Client: One residue stands out at this site on the molybdopterin synthase sulfur carrier subunit from the Bacteroidota/Chlorobiota group: a phenylalanine on a strand, the site's only aromatic side chain. The target sequence is: MMVTVRLPGSLRSFAGNKSECSMDGATVDEVLQNLTKQYAGLRFQLYAESGELRRFVNIFVNKDDIRGLHAGHTNVRTGDVISIIPSIAGG

The starting binder, a 90-residue minibinder, is: SEEFRREVIRAASEAFFDAREEGVEFSDAQEVRFATLNNLWFDALGSPSKFAAAFRKVKSFYESIGLEEKFKAVLERRFAGRADELRKLL

Here is the predicted structure of the unmutated complex.
Amino acid sequence: MMVTVRLPGSLRSFAGNKSECSMDGATVDEVLQNLTKQYAGLRFQLYAESGELRRFVNIFVNKDDIRGLHAGHTNVRTGDVISIIPSIAGG
Amino acid sequence: SEEFRREVIRAASEAFFDAREEGVEFSDAQEVRFATLNNLWFDALGSPSKFAAAFRKVKSFYESIGLEEKFKAVLERRFAGRADELRKLL
């Protein structure tokens, strides 16, 4: 599945200054792993040392927060847009 | 109900991304605020009173960025058969 990954302004310098990247994968987890394989700097921004996504990295597939779907196991289809949006502590 | 509250969160997210698809450009700070408030709402799903407090913050934020009418329209569309529940939230 070929999807578009939209990057927030704070992360673009880690991905060759691109606002969007085309990426392959069947799930959100696979897409993000492939993205960070291509752009190693993004791995440190998106993942904790534990290997889990950082707490304040929010992921949307199209218009929906993946927490309301199947989290990292959320299936994606060709043409879907994954948006990475950082948040801050304390709600 | 928690199902109702989940659908309210989805309506807000829909309105935000609809605006972005229509060409509205949000600053980095506006996107961070959106995501931060979205977290607040997910954390409040189990508490009607905490959810209502979060709703007021989201409504105020959406008004500040020009999305209040779009959010209201999405809510009305999604909850056409559930007006009493929507009115209680408001």

How does it meet that ring?

Consultant: Binder F17 on helix 1 and F34 on helix 2 rest against it, at target F60, and against target I85. Helix 2 also runs along the target's tail, from P86 onward. All structures and binding effects here are computed predictions, not measurements. Each candidate is built on, and compared with, the best design so far.

Client: Is S13K/K70E likely to hurt the interaction? Binder S13, on helix 1, grazes target F60 and K63, while K70, on helix 4, has no steady contact.

Consultant: Yes, it is predicted to hurt badly. K13 only brushes the target, E70 stays clear, and binder E21 loses its salt bridge to target K63. A positive charge near that lysine may be unwelcome, though K70E could contribute.

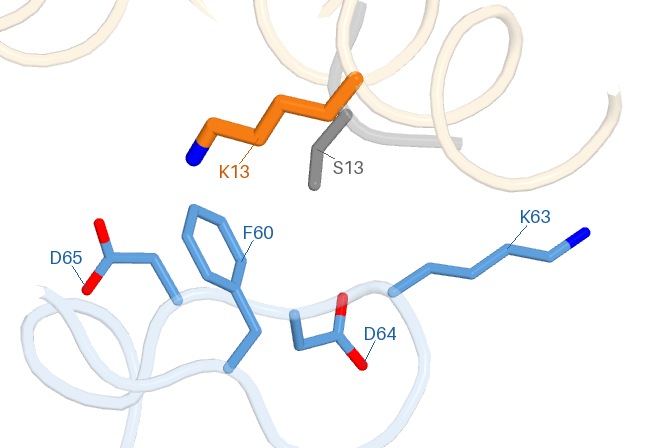
S13K near target F60, K63 and D65, with the old side chain gray, the new one orange and target residues blue. Here and below, any dashes link polar atoms that lie close in one sampled model; a bond that most other predictions lack is treated as absent in the text.

Client: Would V32Q/T36D disrupt binding? On helix 2, V32 lies against target P86, S87 and I88, while T36 touches I88 and G91 and hydrogen-bonds to the I88 backbone.

Consultant: Yes, modelled binding weakens. Q32 keeps only I88, and D36 retains the backbone bond but leans on S87 instead. More polar side chains probably cover this partly greasy tail less well.

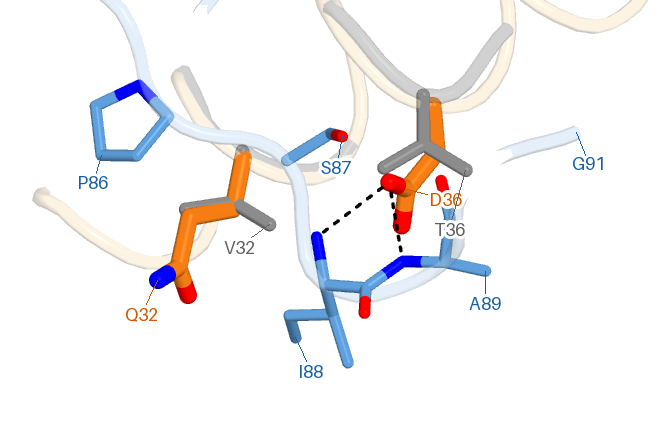
V32Q and T36D beside target P86, S87 and I88.

Client: What happens with R20W/T36H, which also replaces T36? R20, on helix 1, hydrogen-bonds to target S83 and lies against target R6 despite their like charges.

Consultant: Predicted binding deteriorates. W20 still meets R6 but loses the S83 bond, and H36 merely skims S87. Losing both hydrogen bonds plausibly outweighs any relief from charge repulsion.

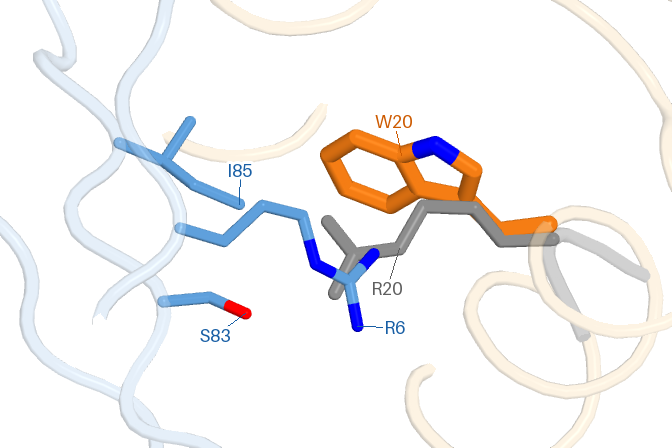
R20W with target R6, S83 and I85.

Client: Could E14Q/F17Y give a tighter hold? On helix 1, E14 grazes target K63, and F17 nestles among target F60, K63, S83 and I85.

Consultant: No, a far looser hold is expected, and the binder no longer settles into a reliable position. A tyrosine hydroxyl may be hard to bury there, but E14Q cannot be excluded.

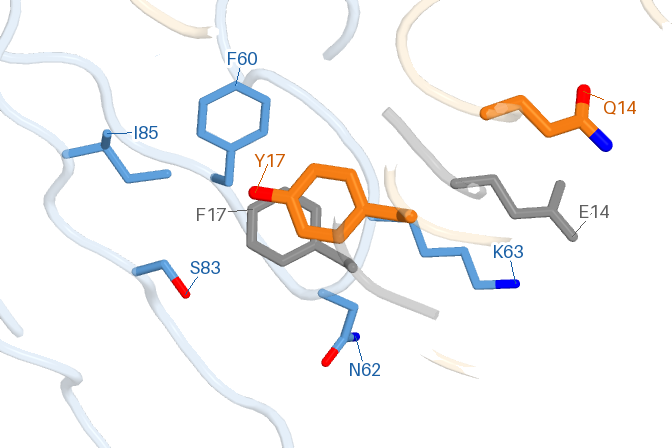
E14Q and F17Y near target F60, K63 and I85.

Client: Rate R10Q/A35L: helps, hurts or neutral? R10, on helix 1, brushes target D64. A35, on helix 2, sits against target N58, I85 and S87, its backbone hydrogen-bonding to N58.

Consultant: It hurts severely in the prediction. Q10 gains a bond to the target D65 backbone, but L35 trades I85 for F60, and binder R20 lets go of target R6 and S83. The bulkier leucine may shift the whole binder.

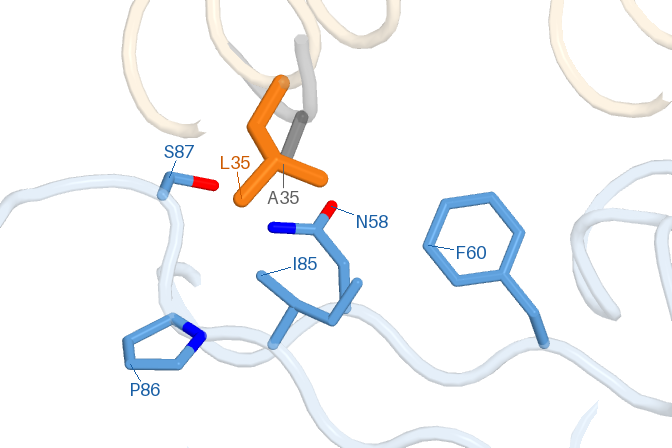
A35L among target N58, F60, I85 and S87.

Client: Would you expect E14D/E21I to help engagement? Both are on helix 1, where E14 grazes target K63 and E21 forms a salt bridge with it.

Consultant: No, it should hinder engagement, by the prediction. I21 cannot pair with the lysine, and D14 sits near the like-charged target D64. Either could be costly.

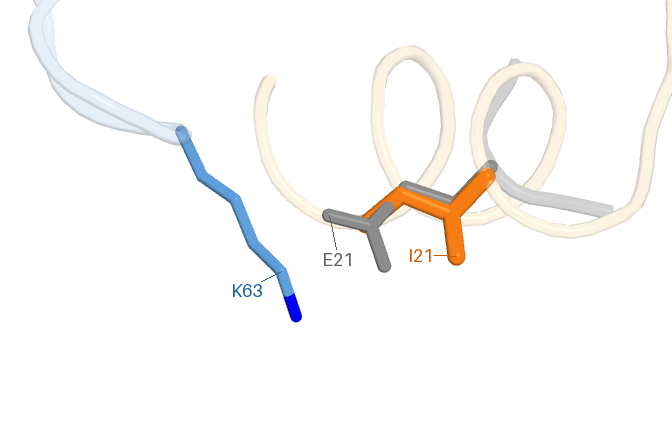
E21I beside target K63.

Client: Is R10N/N39Q likely to hurt? R10 skims target D64, and N39, on helix 2, hydrogen-bonds to target N58, R67 and S87.

Consultant: Yes, it likely hurts, going by the model. N10 makes only glancing contact, and Q39 touches R67 but keeps just the S87 bond. Glutamine is probably too long for this polar network.

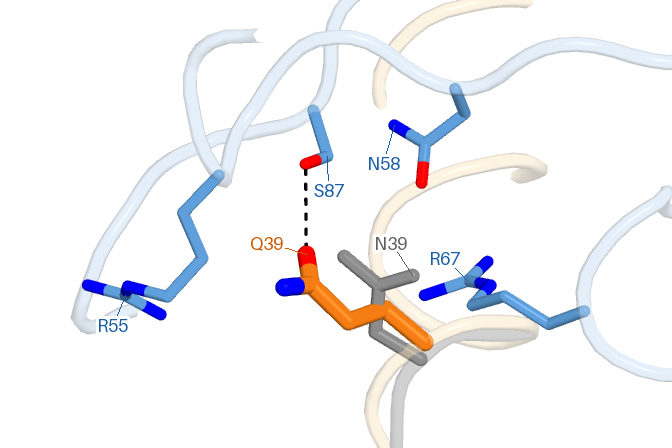
N39Q with target N58, R67 and S87.

Client: Would S13N/F42Y disrupt binding? S13 brushes target F60 and K63, and F42, on helix 2, lies across target D65, R67 and G68.

Consultant: No, predicted binding is enhanced, and both substitutions carry forward. N13 remains peripheral, Y42 rests on R67 alone, and binder E14 settles against target K63. Tyrosine may suit this polar edge, but the contacts hardly explain the gain: binder E21 and N38 lose their links to target K63 and D65.

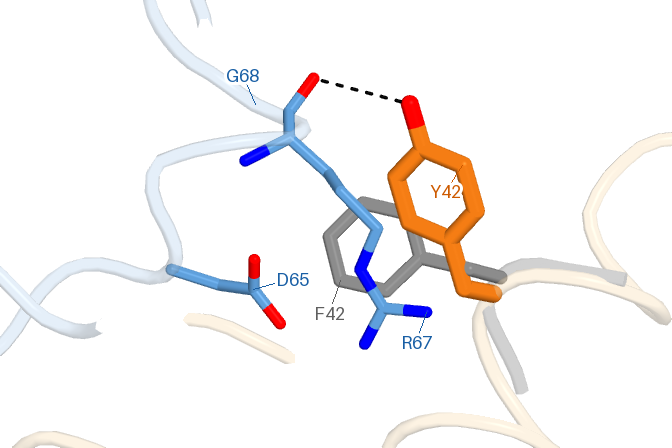
F42Y near target D65, R67 and G68.

Client: What happens with R10M/A35L? R10 now grazes target G68, while A35 still sits against target N58, I85 and S87.

Consultant: Computed binding deteriorates sharply, with no dependable placement of the binder. A35L has now fared badly alongside different partners, which suggests crowding at 35, although both candidates also remove R10.

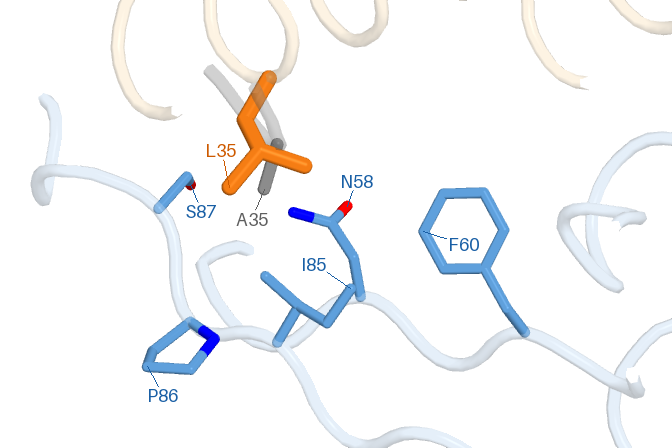
A35L beside target N58, I85 and S87.

Client: Could F4L/I9W tighten the hold? Neither helix 1 residue makes steady contact with the target.

Consultant: Yes, a tighter hold is predicted, and this becomes the best design so far. L4 stays clear, while W9 reaches target D65 and G68. Binder E21 and N38 regain their links, though A35 loses its bond to target N58. The large indole plausibly extends the interface, but F4L may share the credit.

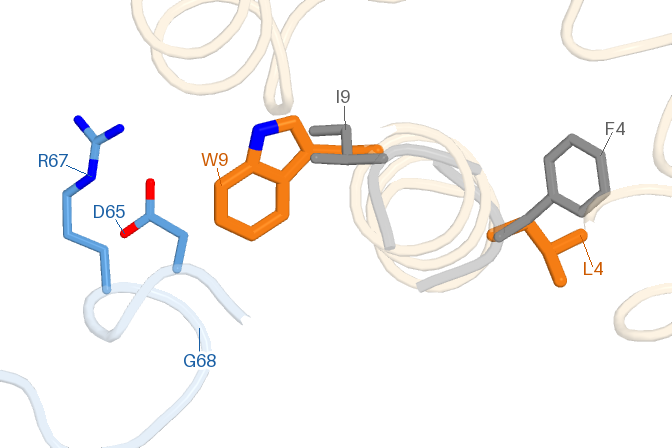
F4L and I9W, shown with target D65, R67 and G68.

Client: How would you rate T36L/N38A? On helix 2, T36 grips target I88 and its backbone, and N38 hydrogen-bonds to target D65.

Consultant: It hurts greatly in the model. L36 only skims target S87, A38 scarcely reaches R67, and binder W9 slips off target G68. Neither new side chain can hydrogen-bond, which probably explains the loss.

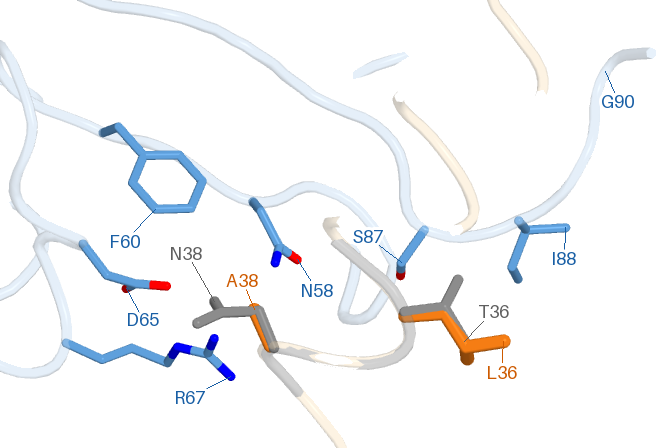
T36L and N38A near target D65, R67, S87 and I88.

Client: Would you expect D18E/R20T to help? On helix 1, D18 forms a salt bridge with target K63, while R20 meets target R6 and S83.

Consultant: No, predicted engagement suffers. E18 preserves the salt bridge, whereas T20 has no steady contact. That points to the loss of arginine's reach and its bond to S83.

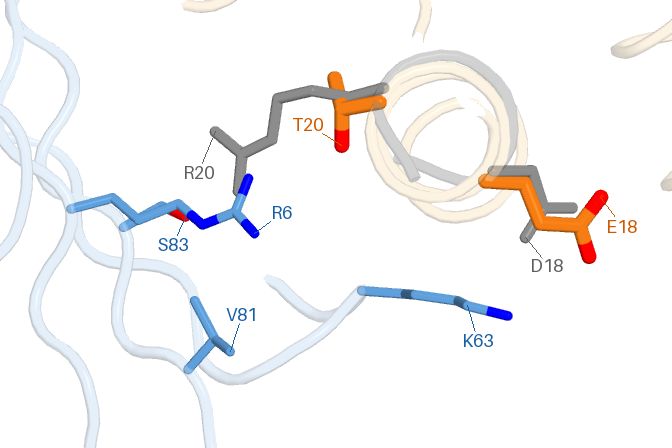
D18E and R20T with target R6, K63 and S83.

Client: Is A35Q/T36I likely to hurt? A35 is tucked against target I85 and S87, with T36 holding I88 beside it.

Consultant: Yes, heavy damage is predicted. Q35 touches more of the target and bonds to its F56 backbone, but I36 loses contact, and binder N39 loses its bond to target S87. Glutamine may wedge the surfaces apart, and isoleucine lacks threonine's hydroxyl.

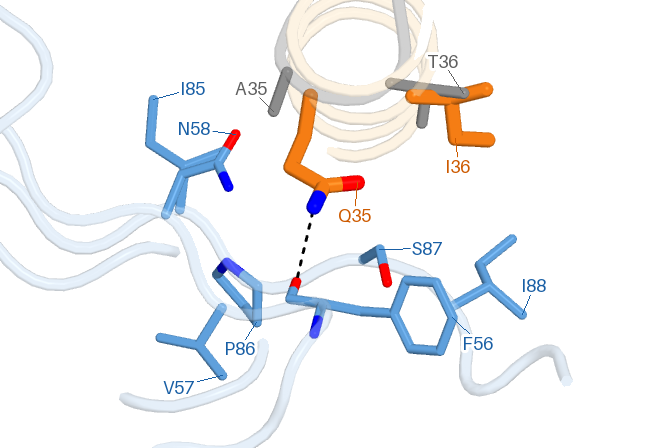
A35Q and T36I along target F56, I85, S87 and I88.

Client: Would F17L/F34L disrupt binding? Both rings, from helices 1 and 2, press on target F60 and I85, and F17 also meets K63.

Consultant: Yes, predicted binding is severely disrupted, leaving no trustworthy arrangement of the complex. Leucine is hydrophobic too, so the size and flat shape of at least one ring probably matter.

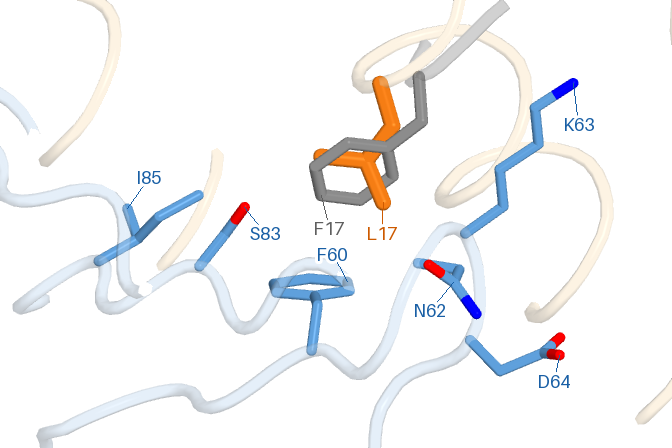
F17L near target F60, K63 and I85.

Client: What happens with N13K/L40A? N13 lightly touches target F60, K63 and D65, and L40, on helix 2, grazes target G91.

Consultant: Binding is expected to deteriorate greatly. K13 settles on F60, A40 loses touch, and binder E21 again parts from target K63. This echoes the earlier lysine at 13, though shrinking L40 could also matter.

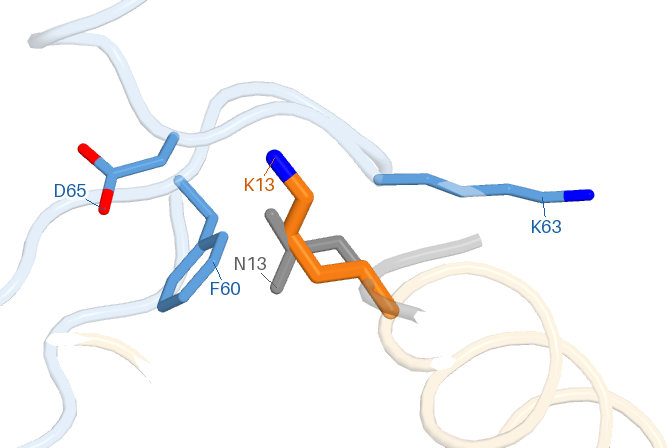
N13K beside target F60, K63 and D65.

Client: Could A35F/Y42F give a tighter hold? A35 sits against target I85 and S87, and Y42 against target R67.

Consultant: No, the modelled hold is much looser. F42 keeps R67, and F35 meets target F60 and I85, but binder V32 leaves target P86 and S87, and R20 loses its S83 bond. Bulk at 35 is again the likelier cause, with the missing hydroxyl possibly adding to it.

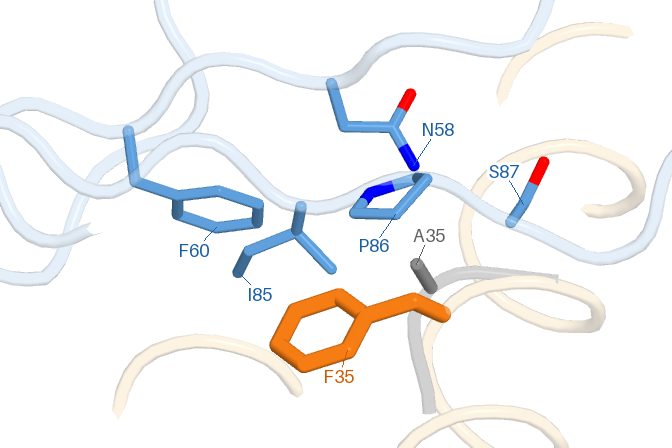
A35F among target F60, I85, P86 and S87.

Client: And your rating for E31R/T36N? In the best design so far, E31 on helix 2 forms a salt bridge with target R6, and T36 bonds to the target I88 backbone.

Consultant: It is predicted to hurt. R31 gives up the bridge and lands near the like-charged target R12, while N36 moves its bond to the S87 backbone. Charge reversal and release of I88 could both contribute.

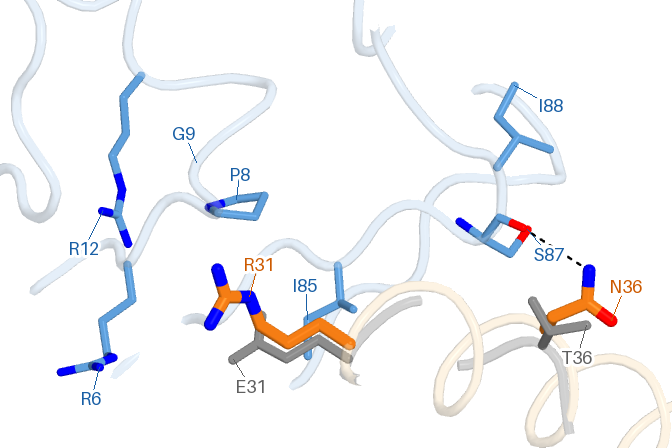
E31R and T36N near target R6, R12, S87 and I88.

Client: Would you expect E14G/N39D to help? E14 grazes target K63, and N39 hydrogen-bonds to target N58, R67 and S87.

Consultant: No, predicted engagement is about the same, so neither substitution is kept. D39 preserves the N58 and S87 bonds and forms a salt bridge with R67, probably because it matches asparagine's length. G14 remains marginal, and binder E21 loses its bridge to target K63, perhaps offsetting any gain.

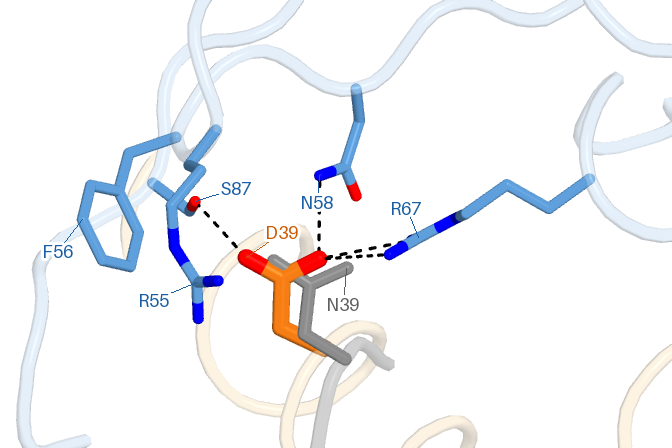
N39D with target N58, R67 and S87.

Client: Which design comes out best overall?

Consultant: The one carrying F4L/I9W/S13N/F42Y, which is predicted to bind far better than the start, with a confidently modelled interface. Its sequence is: SEELRREVWRAANEAFFDAREEGVEFSDAQEVRFATLNNLWYDALGSPSKFAAAFRKVKSFYESIGLEEKFKAVLERRFAGRADELRKLL

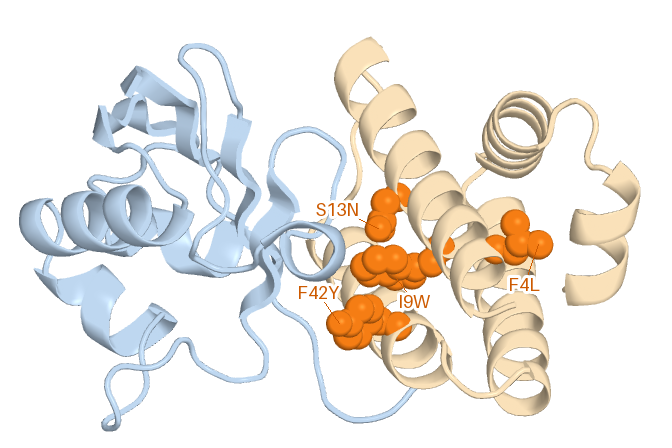
The final complex, with the target pale blue, the binder pale orange and side chains that differ from the start as orange spheres.

Client: So what does this target want from a binder?

Consultant: The predictions favor phenylalanines at binder 17 and 34 over target F60 and I85, with a small alanine at 35. Along the target's tail, they favor valine at 32 and threonine at 36, bonded to the I88 backbone. Position 39 suits a short polar side chain, asparagine or apparently aspartate, between target N58, R67 and S87.

Around the rim, they favor binder N38 facing target D65, R20 reaching target S83, and acids at 18, 21 and 31 facing target K63 and R6, although the E21 bridge seems dispensable. Tryptophan at 9 and tyrosine at 42 suit the region from target D65 to G68.

They disfavor bulk at 35, lysine at 13, a longer side chain at 39, and replacing F17, R20 or T36. Because every substitution comes paired with another, these preferences for individual positions remain inferences.